# Designing a minibinder for a CopG family ribbon-helix-helix protein

Target, a CopG family ribbon-helix-helix protein or one domain of it: METEKITVRLPIHQIQAIDTFISLGEFASRSEAIRRAIAMLLDDLTEKMYEKMDAMRRLQELQAMAHELEKLRKK

Starting binder, 70 residues: GYVDIPVELPRDELLAFLRLTVIQSDDPETRKNARALLRKLLRGEPVSARITFPEDGDPNGLVIEPLPAQ

The site comprises the target's N-terminal strand and the helices beside it. Two binder strands pair with that strand, one on each side, while the binder's first helix lies against target Leu41, Leu42 and Leu45. Every structure and binding effect here is computed, not measured.

Each mutant is made from, and compared with, the template: the best design so far. Residues belong to the binder unless marked as the target's.

## Mutant 1

Gly1, Pro6 and Ala49 make backbone hydrogen bonds to target Ile12, Ser31 and Thr7, respectively; Gly57 grazes target Gln14. What does p.Gly1Ile + p.Pro6His + p.Ala49Tyr + p.Gly57Asn mean for target engagement?

Prediction: Probably weaker engagement. Ile1 and His6 add packing, but Tyr49 loses the backbone bond to target Thr7. Disturbed strand pairing may outweigh the gains.

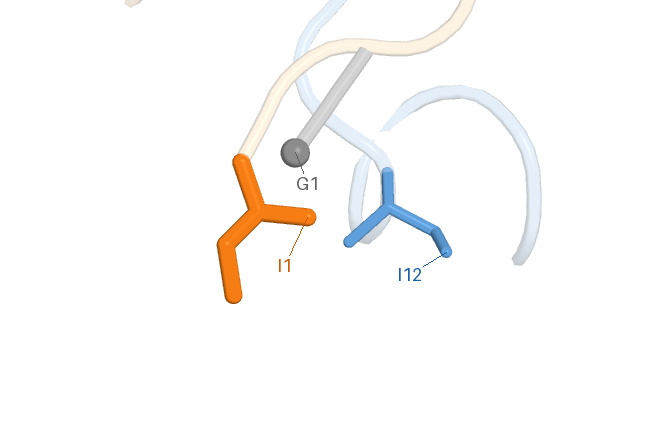
p.Gly1Ile beside target Ile12, with the old side chain gray, the new orange and target residues blue. In every panel, a dashed line is a polar contact in that particular model; the text goes by what most predictions agree on, which may be fewer bonds.

## Mutant 2

Pro10 touches target Met1, Glu13 and Phe17 share target Leu42, and Ala49 pairs with target Thr7. True or false: p.Pro10Tyr + p.Glu13Lys + p.Phe17Ile + p.Ala49Gly barely changes binding?

Prediction: False; binding deteriorates sharply. No reliable pose emerges. Replacing the rigid proline at the strand-helix junction may contribute, but no substitution is isolated.

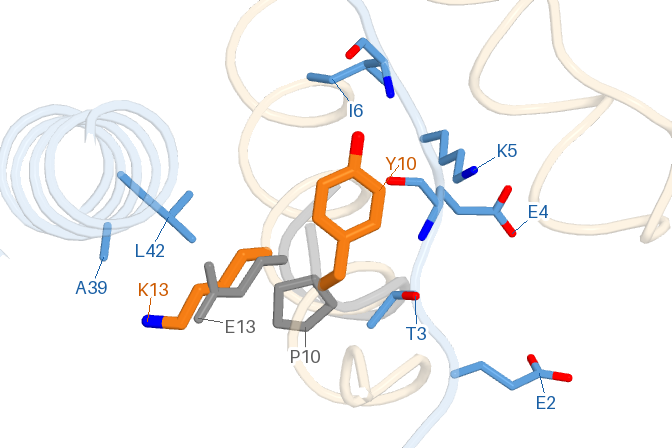
p.Pro10Tyr and p.Glu13Lys overlaid on the template's pose, near target Glu2 to Ile6 and Leu42.

## Mutant 3

Gly1 bonds to target Ile12, Glu13 and Ala16 border target Leu42, and Pro59 touches target Leu41. A basic question: what does p.Gly1Pro + p.Glu13Tyr + p.Ala16Gly + p.Pro59Phe do to affinity?

Prediction: Leaves it about the same. Pro1 keeps the backbone bond, Tyr13 reaches target Ala39 and Phe59 meets target Leu45. Extra peripheral packing seems to offer little.

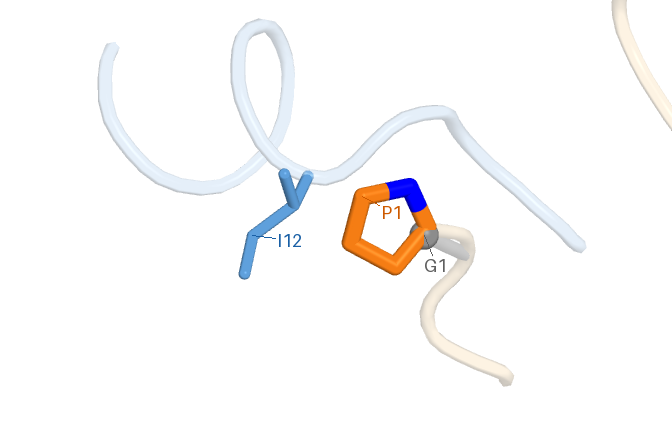
p.Gly1Pro beside target Ile12.

## Mutant 4

Tyr2 covers target Arg9 to Pro11, Glu8 bonds to target Thr3, Leu9 contacts target Ile6 and Ile38, and Pro59 touches target Leu41. Would p.Tyr2Trp + p.Glu8Leu + p.Leu9Val + p.Pro59Lys make the complex more or less stable?

Prediction: Less stable. Trp2 keeps its contacts, but Leu8 loses the hydrogen bond, Lys59 disengages and Val9 misses target Ile38. Valine may be too short for this hydrophobic patch.

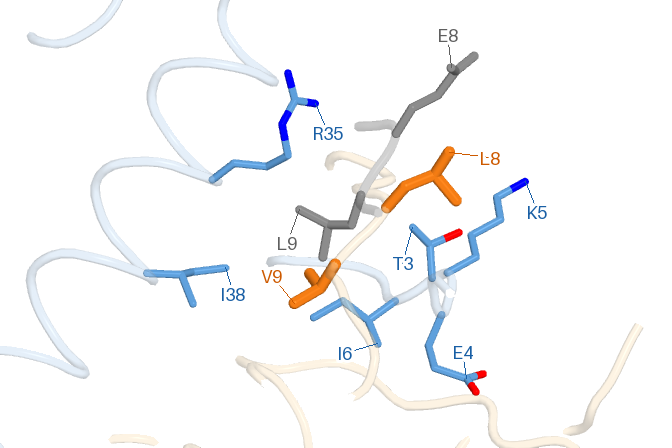
p.Leu9Val and p.Glu8Leu with target Thr3, Ile6 and Ile38.

## Mutant 5

Phe17 spans target Leu41, Leu42 and Leu45; Ile23 grazes target Met49; Leu41 touches target Glu4; Phe53 meets target Val8, Leu10 and Leu41. How does p.Phe17Leu + p.Ile23Phe + p.Leu41Phe + p.Phe53Thr affect engagement?

Prediction: Probably little change. Leu17 retains only target Leu42, and Phe41 disengages. Thr53 trades its packing for a hydrogen bond to target Gln14, while Phe23 packs against target Met49 and Lys52. Gains may offset losses.

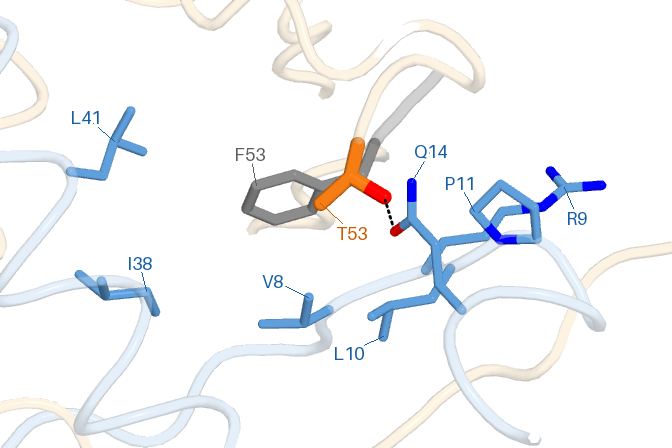
p.Phe53Thr with target Val8, Leu10, Gln14 and Leu41.

## Mutant 6

Ile5 nestles among target Ile15, Arg30 and Ile34; Gln24 bonds to target Leu45's backbone. True or false: p.Ile5Val + p.Gln24Thr barely changes binding?

Prediction: True. Val5 releases target Ile15 but keeps its strand pairing, and Thr24 shifts to target Lys48 and Met49. A smaller branched side chain apparently suffices at position 5.

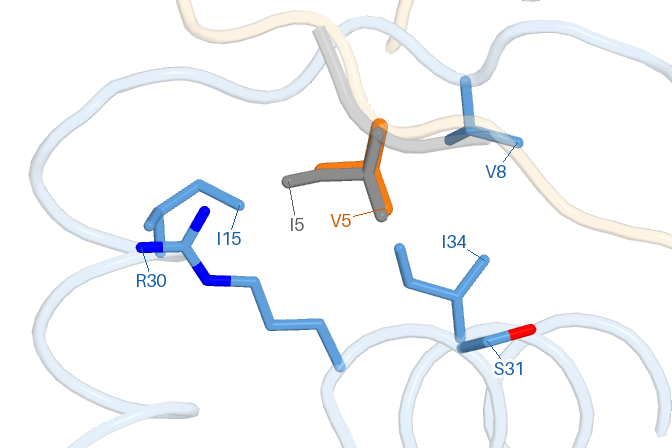
p.Ile5Val with target Ile15, Arg30 and Ile34.

## Mutant 7

Glu8 touches target Thr3 and Lys5, and Leu9 sits against target Ile6 and Ile38. Simply put, what does p.Glu8Thr + p.Leu9Glu do to affinity?

Prediction: Reduces it greatly. The complex cannot be placed with confidence. Glu9 is the likelier cause, since burying a charge against isoleucines is costly.

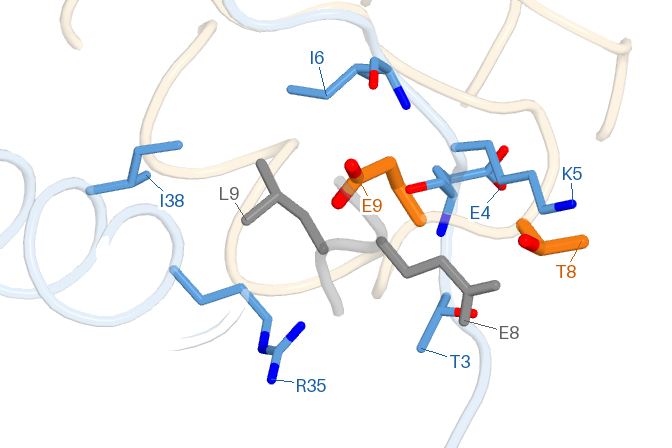
p.Leu9Glu and p.Glu8Thr overlaid on the template's pose, with target Lys5, Ile6 and Ile38.

## Mutant 8

Leu62 and Leu67 only brush target Leu41 and Thr7, respectively. With p.Leu62Glu + p.Leu67Met, would the complex be more or less stable?

Prediction: About equally stable. Glu62 makes no lasting contact and Met67 remains marginal, suggesting these loop side chains bear little load.

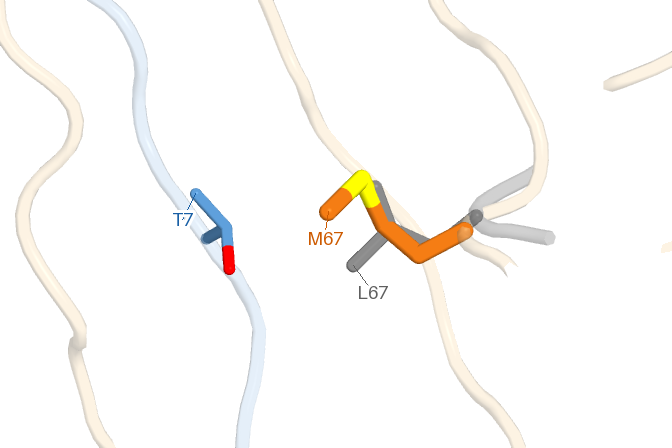
p.Leu67Met near target Thr7.

## Mutant 9

Tyr2 and Arg50 flank target Arg9, Glu8 bonds to target Thr3, and Ala49 pairs with target Thr7. What follows for engagement from p.Tyr2Arg + p.Glu8Arg + p.Ala49Leu + p.Arg50Trp?

Prediction: Probably little change. Arg8 still bonds to target Thr3, and Leu49 preserves the pairing. Trp50 removes a positive charge beside target Arg9 while Arg2 introduces one, so the effects may cancel.

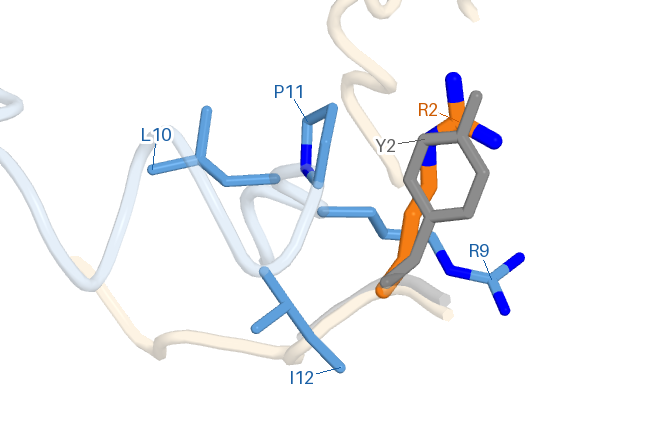
p.Tyr2Arg with target Arg9 to Ile12.

## Mutant 10

Gln24 bonds to target Leu45, Phe53 and Pro59 share target Leu41, and Leu67 skims target Thr7. True or false: p.Gln24Asn + p.Phe53Met + p.Pro59Asp + p.Leu67Glu barely changes binding?

Prediction: True. Asn24 keeps the bond, Asp59 loses its packing and Glu67 bonds to target Thr7. Met53 retains phenylalanine's contacts and adds target Ala37, so a flexible hydrophobic chain seems adequate.

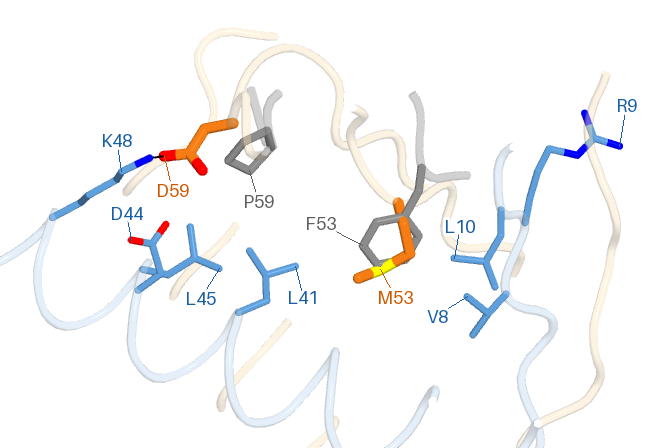
p.Phe53Met and p.Pro59Asp with target Val8, Leu10, Leu41 and Lys48.

## Mutant 11

Pro10 rests on target Met1, and Val47 grazes target Lys5. Forgive the plain question, but what does p.Pro10Phe + p.Val47Met do to affinity?

Prediction: Reduces it greatly. No dependable pose is found. As in mutant 2, an aromatic replaces Pro10, hinting that proline's backbone constraint matters more than its small contact.

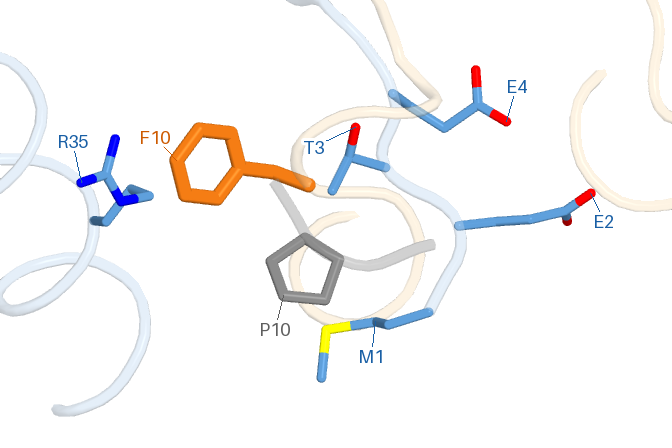
p.Pro10Phe overlaid on the template's pose, with target Met1 to Glu4.

## Mutant 12

Gly1 bonds to target Ile12, Ile5 contacts target Ile15, Arg30 and Ile34, Glu8 bonds to target Thr3, and Ile51 touches target Ile6. Would p.Gly1Ser + p.Ile5Thr + p.Glu8Asp + p.Ile51Val make the complex more or less stable?

Prediction: More stable; this becomes the template. Strand pairing persists, but Thr5 releases target Ile15, Val51 releases target Ile6 and Asp8 makes only glancing contacts. Threonine and valine suit strands, yet the contacts do not explain the gain.

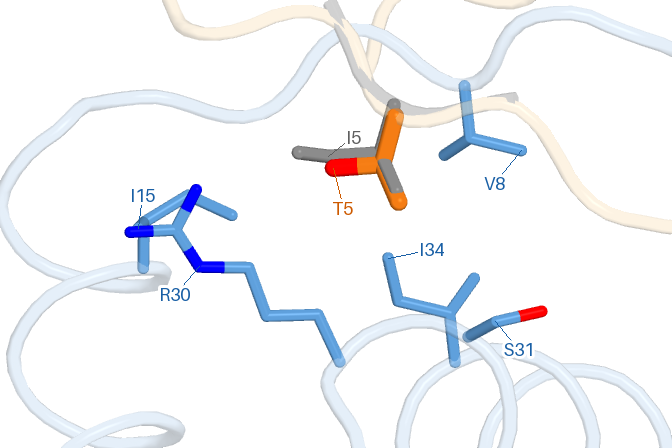
p.Ile5Thr with target Ile15, Arg30 and Ile34.

## Mutant 13

Pro6 and Asp8 graze target Lys5, Phe53 meets target Val8, Leu10 and Leu41, and Leu67 skims target Thr7. How does p.Pro6Ile + p.Asp8Glu + p.Phe53Leu + p.Leu67Arg alter engagement?

Prediction: Probably weaker engagement. Leu53 swaps target Leu41 for target Ile38. The other three gain contacts, but Asp4 loses its salt bridge to target Arg9. As in mutant 1, replacing Pro6 may unsettle the strand.

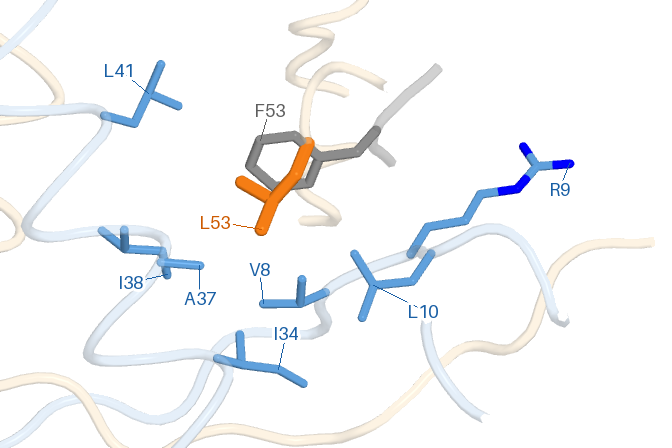
p.Phe53Leu with target Val8, Leu10, Ile38 and Leu41.

## Mutant 14

Arg11 lies against target Glu2 and Glu4, forming a salt bridge with the former; Leu67 skims target Thr7. True or false: p.Arg11Tyr + p.Leu67Lys barely changes binding?

Prediction: False; binding deteriorates. Lys67 bonds to target Thr7 and Tyr11 keeps its backbone bond, but the salt bridge disappears. This acidic patch probably prefers a positive partner.

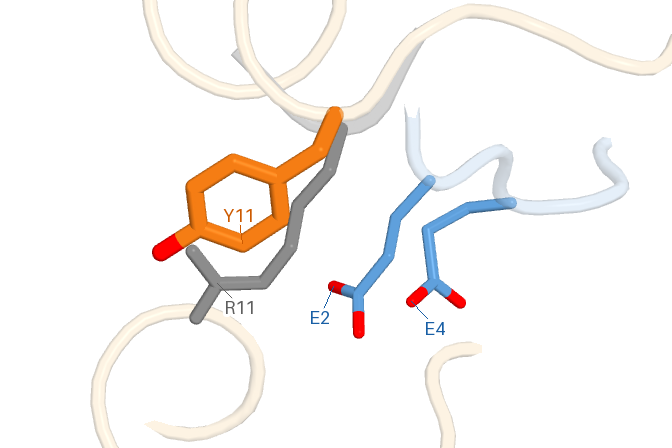
p.Arg11Tyr with target Glu2 and Glu4.

## Mutant 15

Pro10 now grazes target Glu2 and Thr3, while Phe17 contacts target Leu42 and Leu45. Back to basics: what does p.Pro10Lys + p.Phe17Ser do to affinity?

Prediction: Reduces it. Lys10 reaches target Met1, but small, polar Ser17 scarcely meets the target helix. Lost hydrophobic cover, the missing proline or both could be responsible.

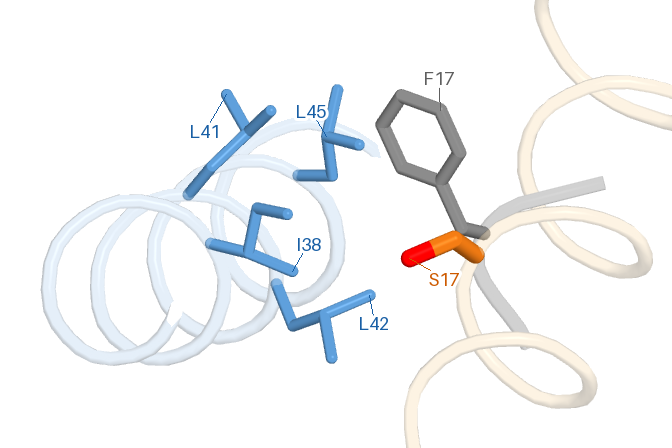
p.Phe17Ser with target Ile38, Leu41, Leu42 and Leu45.

## Mutant 16

Glu13 touches target Leu42, and Leu62 has no persistent contact. With p.Glu13Asp + p.Leu62Ile, would the complex be more or less stable?

Prediction: More stable; both substitutions enter the template. Asp13 still touches target Leu42, and Ile62 merely brushes target Leu41. These contacts leave the improvement unexplained.

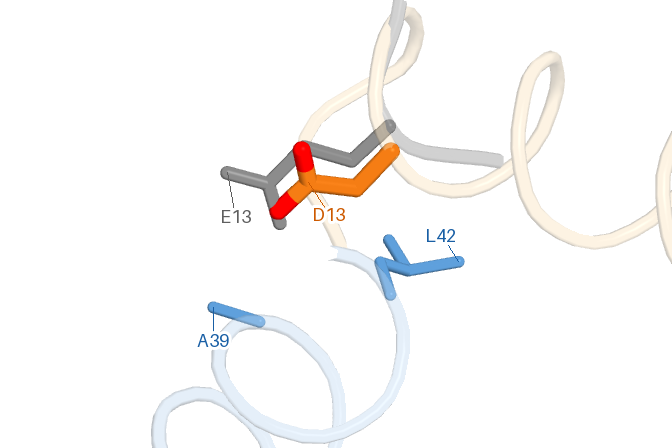
p.Glu13Asp with target Ala39 and Leu42.

## Mutant 17

Leu14 contacts target Glu4 and Ile6, and Ala16 touches target Leu42. What does p.Leu14Phe + p.Ala16Ser mean for engagement?

Prediction: Probably little change, so the template stays. Both positions keep their partners, suggesting room for slightly larger side chains. Arg11 gains a salt bridge to target Glu4 without evident benefit.

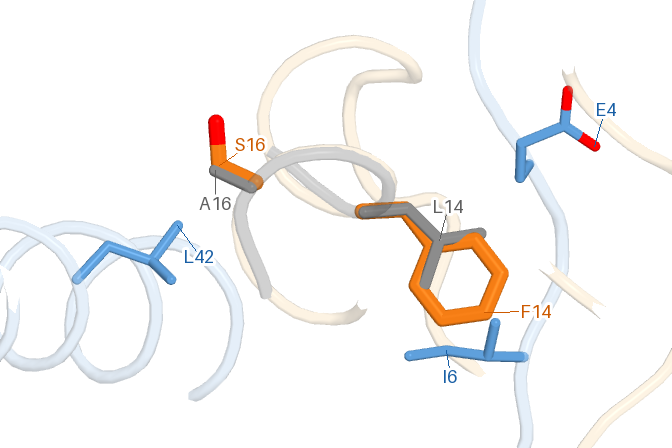
p.Leu14Phe and p.Ala16Ser with target Glu4, Ile6 and Leu42.

## What the predictions favor

The best design is mutant 16, which carries p.Gly1Ser + p.Ile5Thr + p.Glu8Asp + p.Glu13Asp + p.Ile51Val + p.Leu62Ile. It has a confidently modelled interface and is predicted to bind better than the start.

Final binder: SYVDTPVDLPRDDLLAFLRLTVIQSDDPETRKNARALLRKLLRGEPVSARVTFPEDGDPNGIVIEPLPAQ

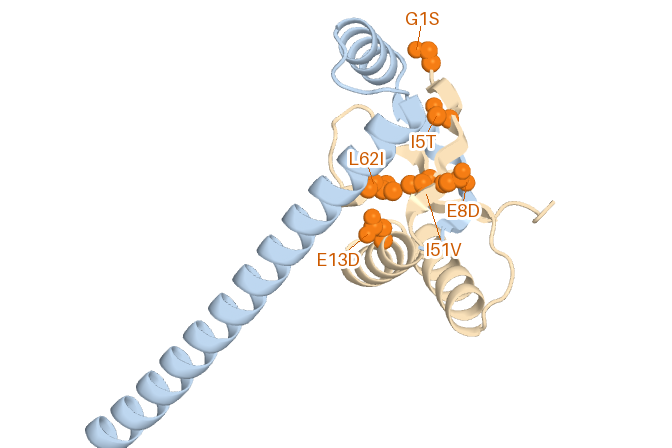
The final complex, with the target pale blue, the binder pale orange and substituted side chains as orange spheres.

The predictions favor backbone pairing along both edges of the target strand, through binder positions 1, 3, 5, 7, 9 and 11 on one side and 49, 51 and 53 on the other. Compact, branched side chains suffice at 5 and 51.

They also favor Leu9 against target Ile38, a sizeable hydrophobic residue at 17 against target Leu42, and complementary charges: Arg11 for target Glu2 and Asp4 for target Arg9. Position 53 accepts phenylalanine or methionine against target Val8, Leu10 and Leu41, or threonine with a hydrogen bond instead.

Because substitutions came in groups, the cautions are inferences: avoid replacing Pro6 or Pro10, shortening or charging position 9, removing the positive charge at 11, or making 17 small and polar. Adding peripheral contacts brings no clear predicted reward.